Student: The target is Armadillo repeat-containing protein 8 from Pyramimonas obovata: MQQNPIALQAPVEPLVKLLRTGDVEEKSYAARALRSLAGNPSEKVAIVRAGAVDPLLELLRTADAPGKAAAAGALGSLIGNNASRGIIARAGAVDPLTQLTRTGNTMGRACATKALVHLNAPHHVK

The starting nanobody is: QVQLVESGGGLVQAGGSLRLSCAASGSISKFFAMGWYRQAPGKQRELVAAIYPFIGTKYADSVKGRFTLSRDNAKNTVYLQMNSLKPEDTAVYYCNVLFEGLYWGQGTQVTVSS

Tutor: Every structure and binding outcome here is a computer prediction, not a measurement.

Student: Numbering each chain sequentially, the first candidate swaps binder Tyr52 to His in CDR2, where the tyrosine rests on target Pro11. Does that hurt predicted binding?

Tutor: No, it is essentially unchanged. The binder shifts, bringing His52 against target Leu8 and Ala10, while binder Phe31 gains contacts and Phe32 loses some. These may cancel out. The starting design remains our baseline.

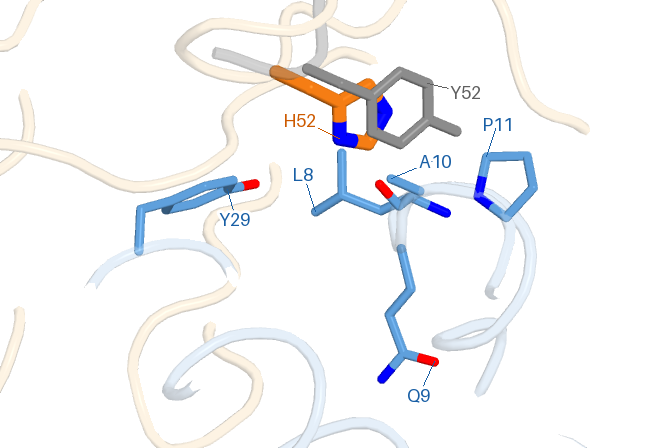
Tyr52 to His near target Leu8, Ala10 and Pro11, with the old side chain gray, the new orange and target residues blue. Here and below, any dashes link polar atoms that lie close in one sampled model; the text goes by what most predictions agree on, which may be fewer bonds.

Student: Binder Phe54 in CDR2 contacts target Leu18, Glu25, Glu26 and Tyr29. True or false: Phe54 to Asp leaves predicted binding about equal?

Tutor: False; it is worse, and no reliable pose emerges. Aspartate probably gives up the ring's packing while bringing negative charge toward two glutamates.

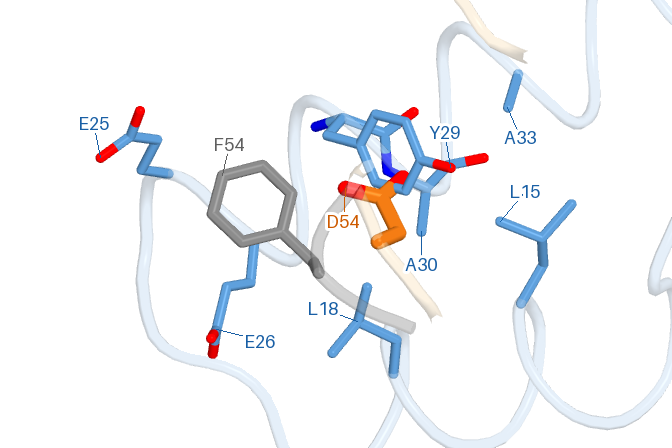
Phe54 to Asp, overlaid on the baseline pose beside target Leu18, Glu25, Glu26 and Tyr29.

Student: Its neighbor Pro53 lies against target Tyr29 and makes a backbone hydrogen bond to it. Tighter or looser after Pro53 to Ser?

Tutor: Looser, by prediction, with the binder's placement uncertain. Proline's rigid ring may hold this loop in shape.

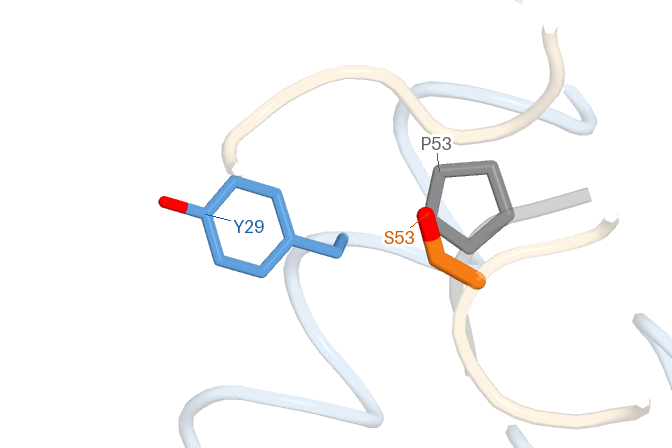
Pro53 to Ser beside target Tyr29.

Student: Binder Phe32 in CDR1 touches target Tyr29, Arg32, Ala33 and Ser36, with a backbone hydrogen bond to Tyr29. Would Phe32 to His make a stronger or weaker binder?

Tutor: Neither; the prediction is comparable. Histidine keeps that bond and the Arg32 and Ala33 contacts, which may suffice, and binder Tyr37 gains a hydrogen bond to target Gln9's backbone.

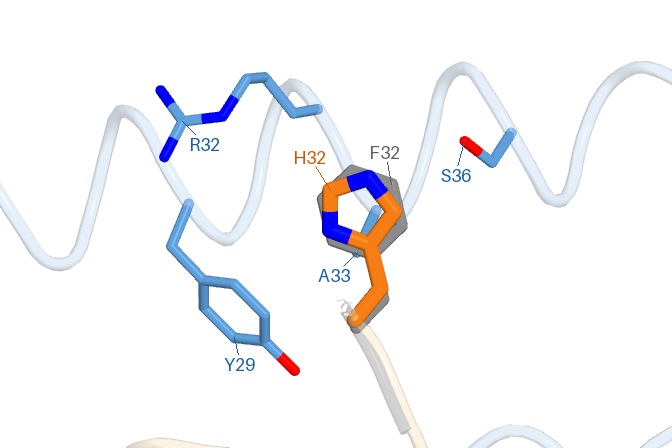
Phe32 to His among target Tyr29, Arg32, Ala33 and Ser36.

Student: Binder Leu102 in CDR3 only grazes target Leu8. What is the expected effect of Leu102 to Glu?

Tutor: It is expected to enhance binding, and this candidate becomes the baseline. Glutamate merely brushes target Pro5 and Leu8, so the contacts don't explain the gain.

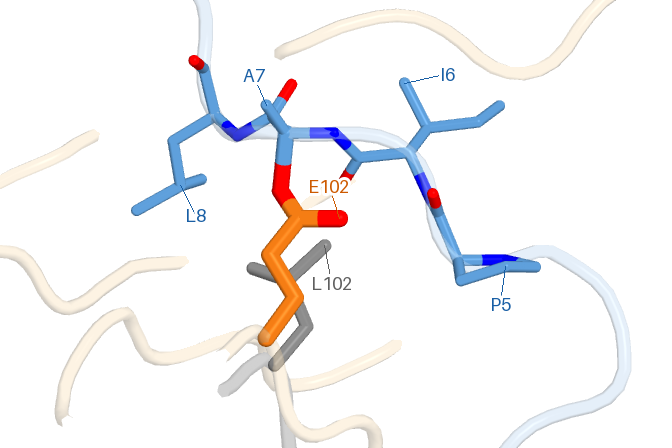
Leu102 to Glu near target Pro5 through Leu8.

Student: Binder Tyr52 now hydrogen-bonds to target Gln9's backbone as well as touching Pro11. Does Tyr52 to Ile hurt?

Tutor: Yes, predicted binding suffers. Isoleucine has no hydroxyl for that bond and hardly reaches Pro11. The binder shifts, its Tyr37 losing a hydrogen bond to target Ala7 and its Ile55 leaving target Leu15. Since histidine is tolerated, a polar ring may be what suits this spot.

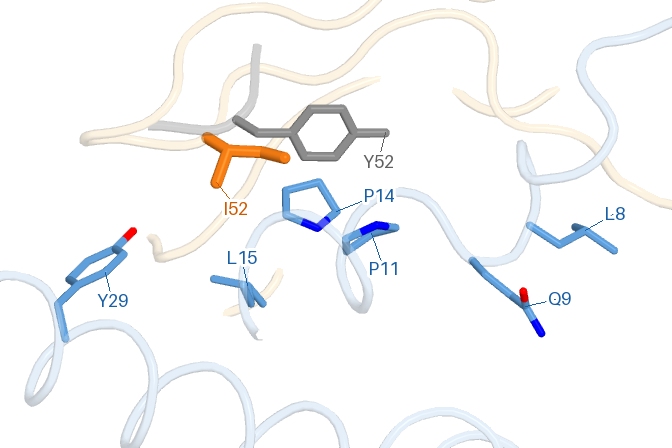
Tyr52 to Ile near target Gln9, Pro11 and Leu15.

Student: Binder Ile55 in CDR2 sits against target Pro14, Leu15 and Leu18. An Ile55 to Leu candidate binds about as well as the baseline: true or false?

Tutor: True, as modelled. Leucine keeps those contacts and adds target Pro11, apparently an equivalent fit to this hydrophobic patch. Ile55 stays.

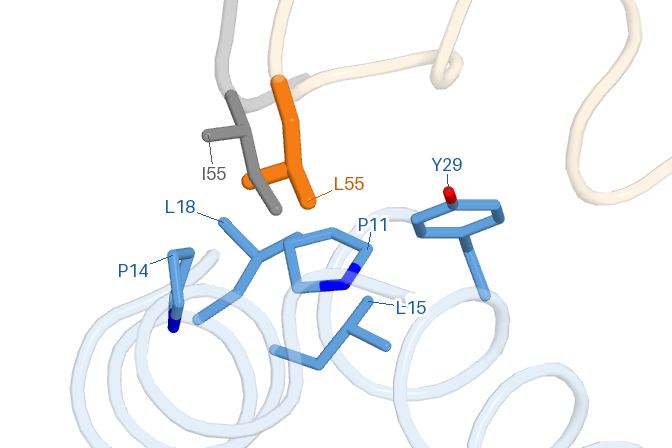
Ile55 to Leu against target Pro11, Pro14, Leu15 and Leu18.

Student: Binder Phe99 in CDR3 makes a backbone hydrogen bond to target Ser36. Is predicted binding tighter or looser after Phe99 to Tyr?

Tutor: Neither, really, so it isn't kept. The bond persists, plausibly because it doesn't involve the ring. Binder Asn96 also gains a hydrogen bond to target Leu8's backbone.

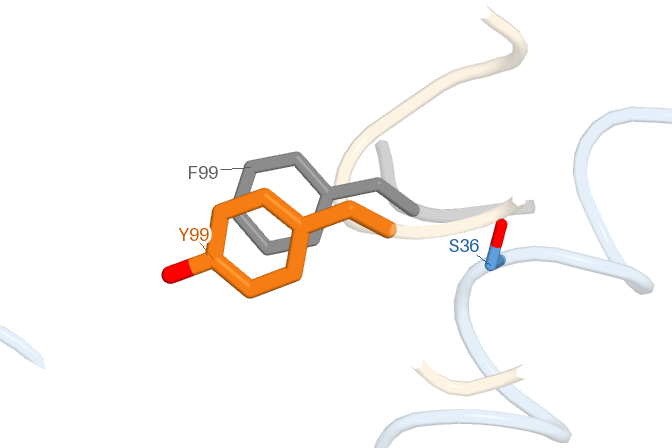
Phe99 to Tyr beside target Ser36.

Student: Back at the binder proline that leans on target Tyr29, would you call Pro53 to Val stronger or weaker?

Tutor: Weaker, in the prediction. Valine still touches Tyr29, but the backbone hydrogen bond disappears. Together with serine's result, that suggests proline's backbone geometry matters.

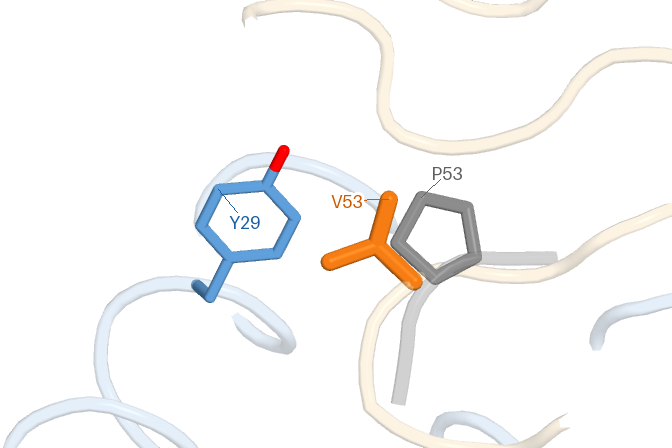
Pro53 to Val beside target Tyr29.

Student: What should I expect from binder Ile55 to Phe, on the target's Pro14, Leu15 and Leu18 patch?

Tutor: Greatly diminished predicted binding, with no dependable pose. The ring is hydrophobic but probably too bulky for the space.

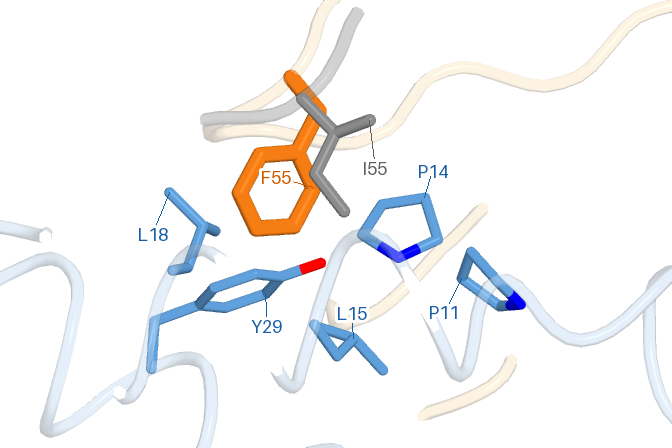
Ile55 to Phe, overlaid on the baseline pose near target Pro14, Leu15 and Leu18.

Student: Does going smaller on that patch, Ile55 to Val, hurt binding?

Tutor: Yes, it is predicted to. Valine keeps target Pro14 but loses Leu15 and Leu18. One carbon smaller, it seems unable to span the patch.

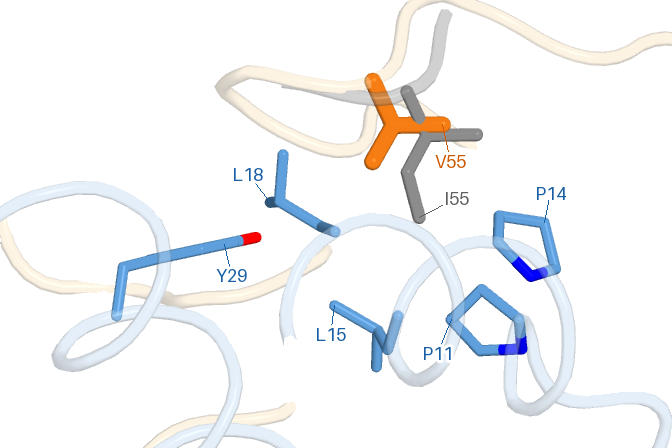
Ile55 to Val near target Pro14, Leu15 and Leu18.

Student: Binder Glu102 skims target Pro5 and Leu8. True or false: Glu102 to Asp binds about equally?

Tutor: True, by prediction. Aspartate lightly touches target Pro5 and Ala7. Perhaps charge or polarity counts more than length here. Glu102 stays.

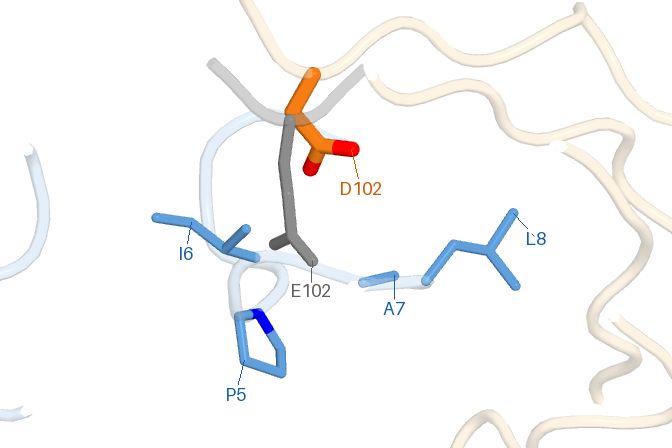
Glu102 to Asp near target Pro5 through Leu8.

Student: Binder Tyr103 in CDR3 has no lasting contact with the target. Tighter or looser after Tyr103 to Phe?

Tutor: Neither, as computed. Phenylalanine makes no lasting contact either, so the hydroxyl appears dispensable. The baseline stands.

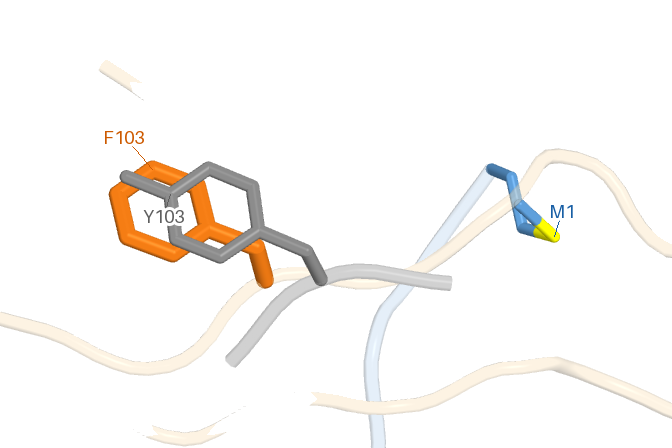
Tyr103 to Phe, shown with target Met1.

Student: Binder Phe32 still covers target Tyr29, Arg32, Ala33 and Ser36. Would Phe32 to Leu be stronger or weaker?

Tutor: Stronger in the prediction, so Leu32 joins Glu102 in the baseline. It keeps the backbone bond to Tyr29 and all those contacts except Ser36. Binder Lys30 gains a backbone hydrogen bond to target Arg32, while binder Tyr52 leaves target Pro11. Leucine may let CDR1 settle more comfortably against this helix.

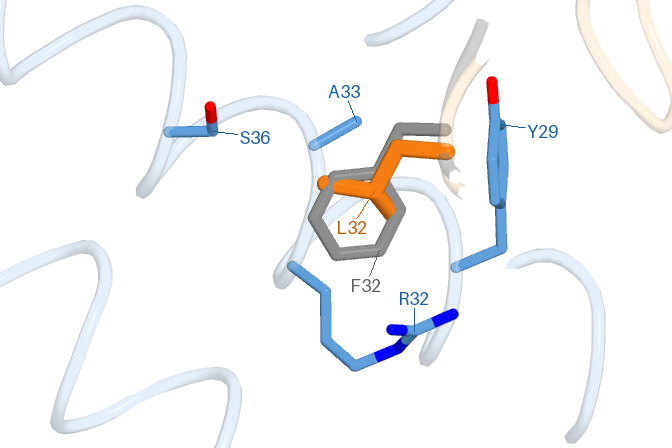
Phe32 to Leu among target Tyr29, Arg32, Ala33 and Ser36.

Student: One candidate pairs binder Met34 to Pro with Ile55 to Glu. Met34, in CDR1, grazes target Leu8, and Ile55 covers target Pro14, Leu15 and Leu18. What is the expected effect?

Tutor: Binding is expected to fall sharply, and no trustworthy pose appears. A charge on the hydrophobic patch could be costly, and proline could distort the backbone, but their effects can't be separated.

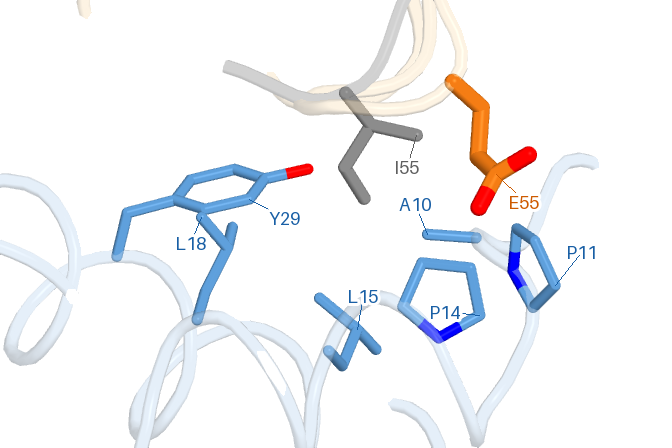
Ile55 to Glu, overlaid on the baseline pose near target Pro14, Leu15 and Leu18.

Student: In the binder's CDR3, Asn96 now rests on target Leu8, and Phe99 just reaches target Arg32. Does Asn96 to Met with Phe99 to Tyr hurt?

Tutor: No, it helps predicted binding, and both enter the baseline. Met96 has no consistent target contact, while Tyr99 makes a backbone hydrogen bond to target Ser36. The pose moves: binder Arg45, Leu47 and Tyr52 pick up target Ile6, Gln9 and Pro11, respectively. Binder Lys30 loses its bond to target Arg32, and binder Ala33 and Tyr52 leave target Leu8 and Gln9. This reseating may explain the gain, though neither swap can yet take the credit.

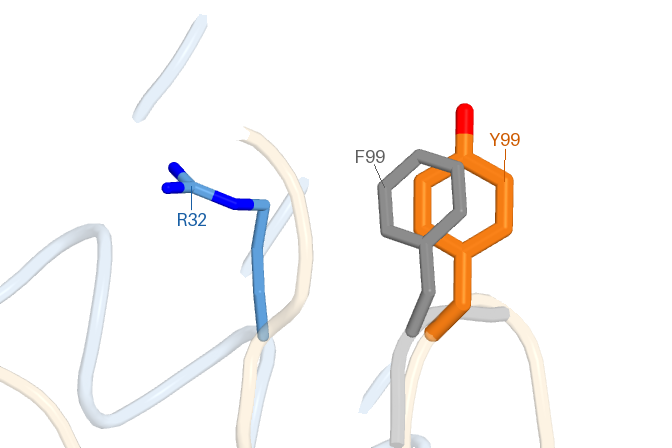
Phe99 to Tyr, shown with target Arg32.

Student: Binder Tyr99 has that backbone bond to target Ser36. True or false: reverting Tyr99 to Phe leaves predicted binding about equal?

Tutor: True. The bond survives, and the hydroxyl again seems unimportant. That points to Met96 as the source of the previous gain, presumably acting indirectly. Tyr99 stays.

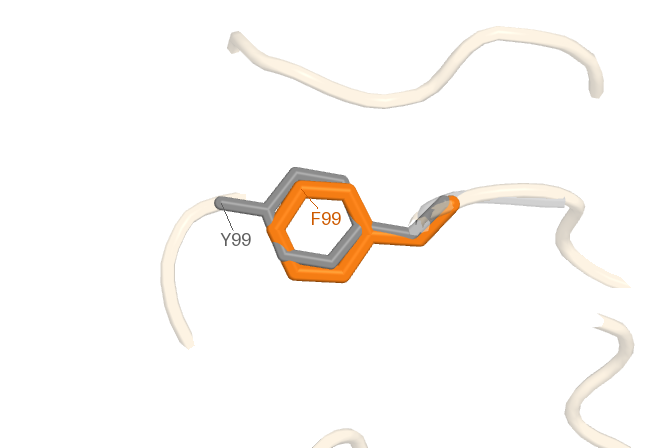
Tyr99 to Phe, with no target residue close enough to draw.

Student: Binder Leu32 touches target Tyr29 and Arg32, and Gly101 in CDR3 brushes target Ser36. Tighter or looser after Leu32 to Trp plus Gly101 to His?

Tutor: Far looser, as modelled. Trp32 keeps leucine's contacts and adds target Ala33, and His101 still only brushes Ser36. However, binder Tyr37 loses its hydrogen bond to target Leu8, and binder Leu47 and Ile55 lose target Gln9 and Pro11. Added bulk at either position may disturb the fit elsewhere.

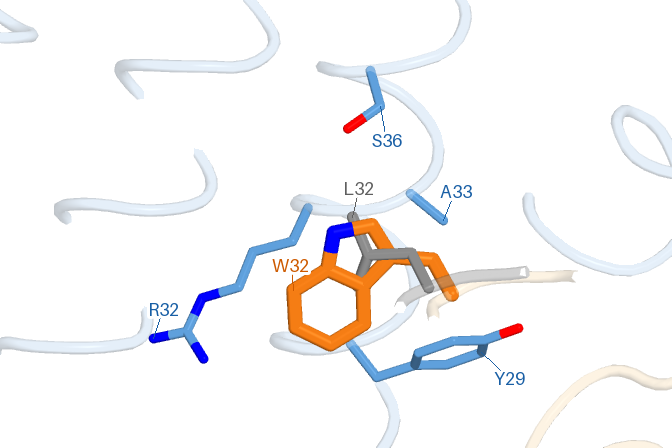
Leu32 to Trp among target Tyr29, Arg32, Ala33 and Ser36.

Student: Binder Phe54 lies on target Glu25, Glu26 and Tyr29, and binder Tyr99 bonds to target Ser36. Would Phe54 to Ala with Tyr99 to Phe be stronger or weaker?

Tutor: Much weaker, by prediction. Phe99 keeps its bond, but Ala54 reaches only Tyr29, and binder Pro53 loses its hydrogen bond there. Other packing rearranges too. Since Tyr99 to Phe alone is neutral, losing the Phe54 ring is the likely cause.

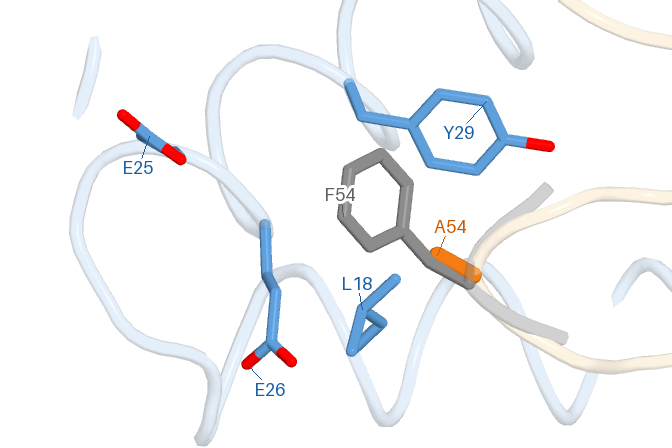
Phe54 to Ala near target Leu18, Glu25, Glu26 and Tyr29.

Student: Which design comes out best overall?

Tutor: The one carrying Phe32 to Leu, Asn96 to Met, Phe99 to Tyr and Leu102 to Glu, predicted to bind far better than the start, with a confidently modelled interface: QVQLVESGGGLVQAGGSLRLSCAASGSISKFLAMGWYRQAPGKQRELVAAIYPFIGTKYADSVKGRFTLSRDNAKNTVYLQMNSLKPEDTAVYYCMVLYEGEYWGQGTQVTVSS

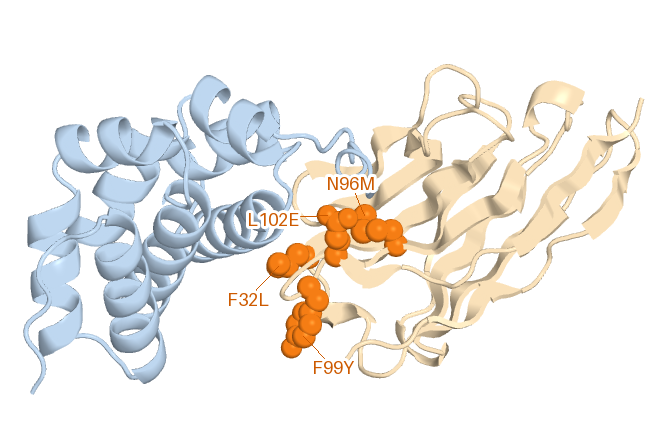
The final complex, with the target pale blue, the binder pale orange and side chains that differ from the start as orange spheres.

Student: So what does this target want from a binder?

Tutor: The predictions favor a closely fitted CDR2: a polar ring at 52 near target Pro11, proline at 53 against target Tyr29, phenylalanine at 54 across target Glu25, Glu26 and Tyr29, and isoleucine or leucine at 55 on target Pro14, Leu15 and Leu18.

Elsewhere in the binder, they favor leucine at 32, methionine at 96 and an acidic residue at 102, where the final glutamate touches target Leu8 and hydrogen-bonds to target Asn40. Position 99 bonds through its backbone and accepts phenylalanine or tyrosine. The binder's framework residues Tyr37, Arg45, Leu47 and Trp104 hold the target's Ile6 to Gln9 loop, though no swap tests them.

The predictions disfavor replacing binder Pro53, putting isoleucine at 52, trading the ring at 54 for something small or acidic, and making 55 smaller or aromatic. Pro34 with Glu55, and Trp32 with His101, are disfavored as pairs.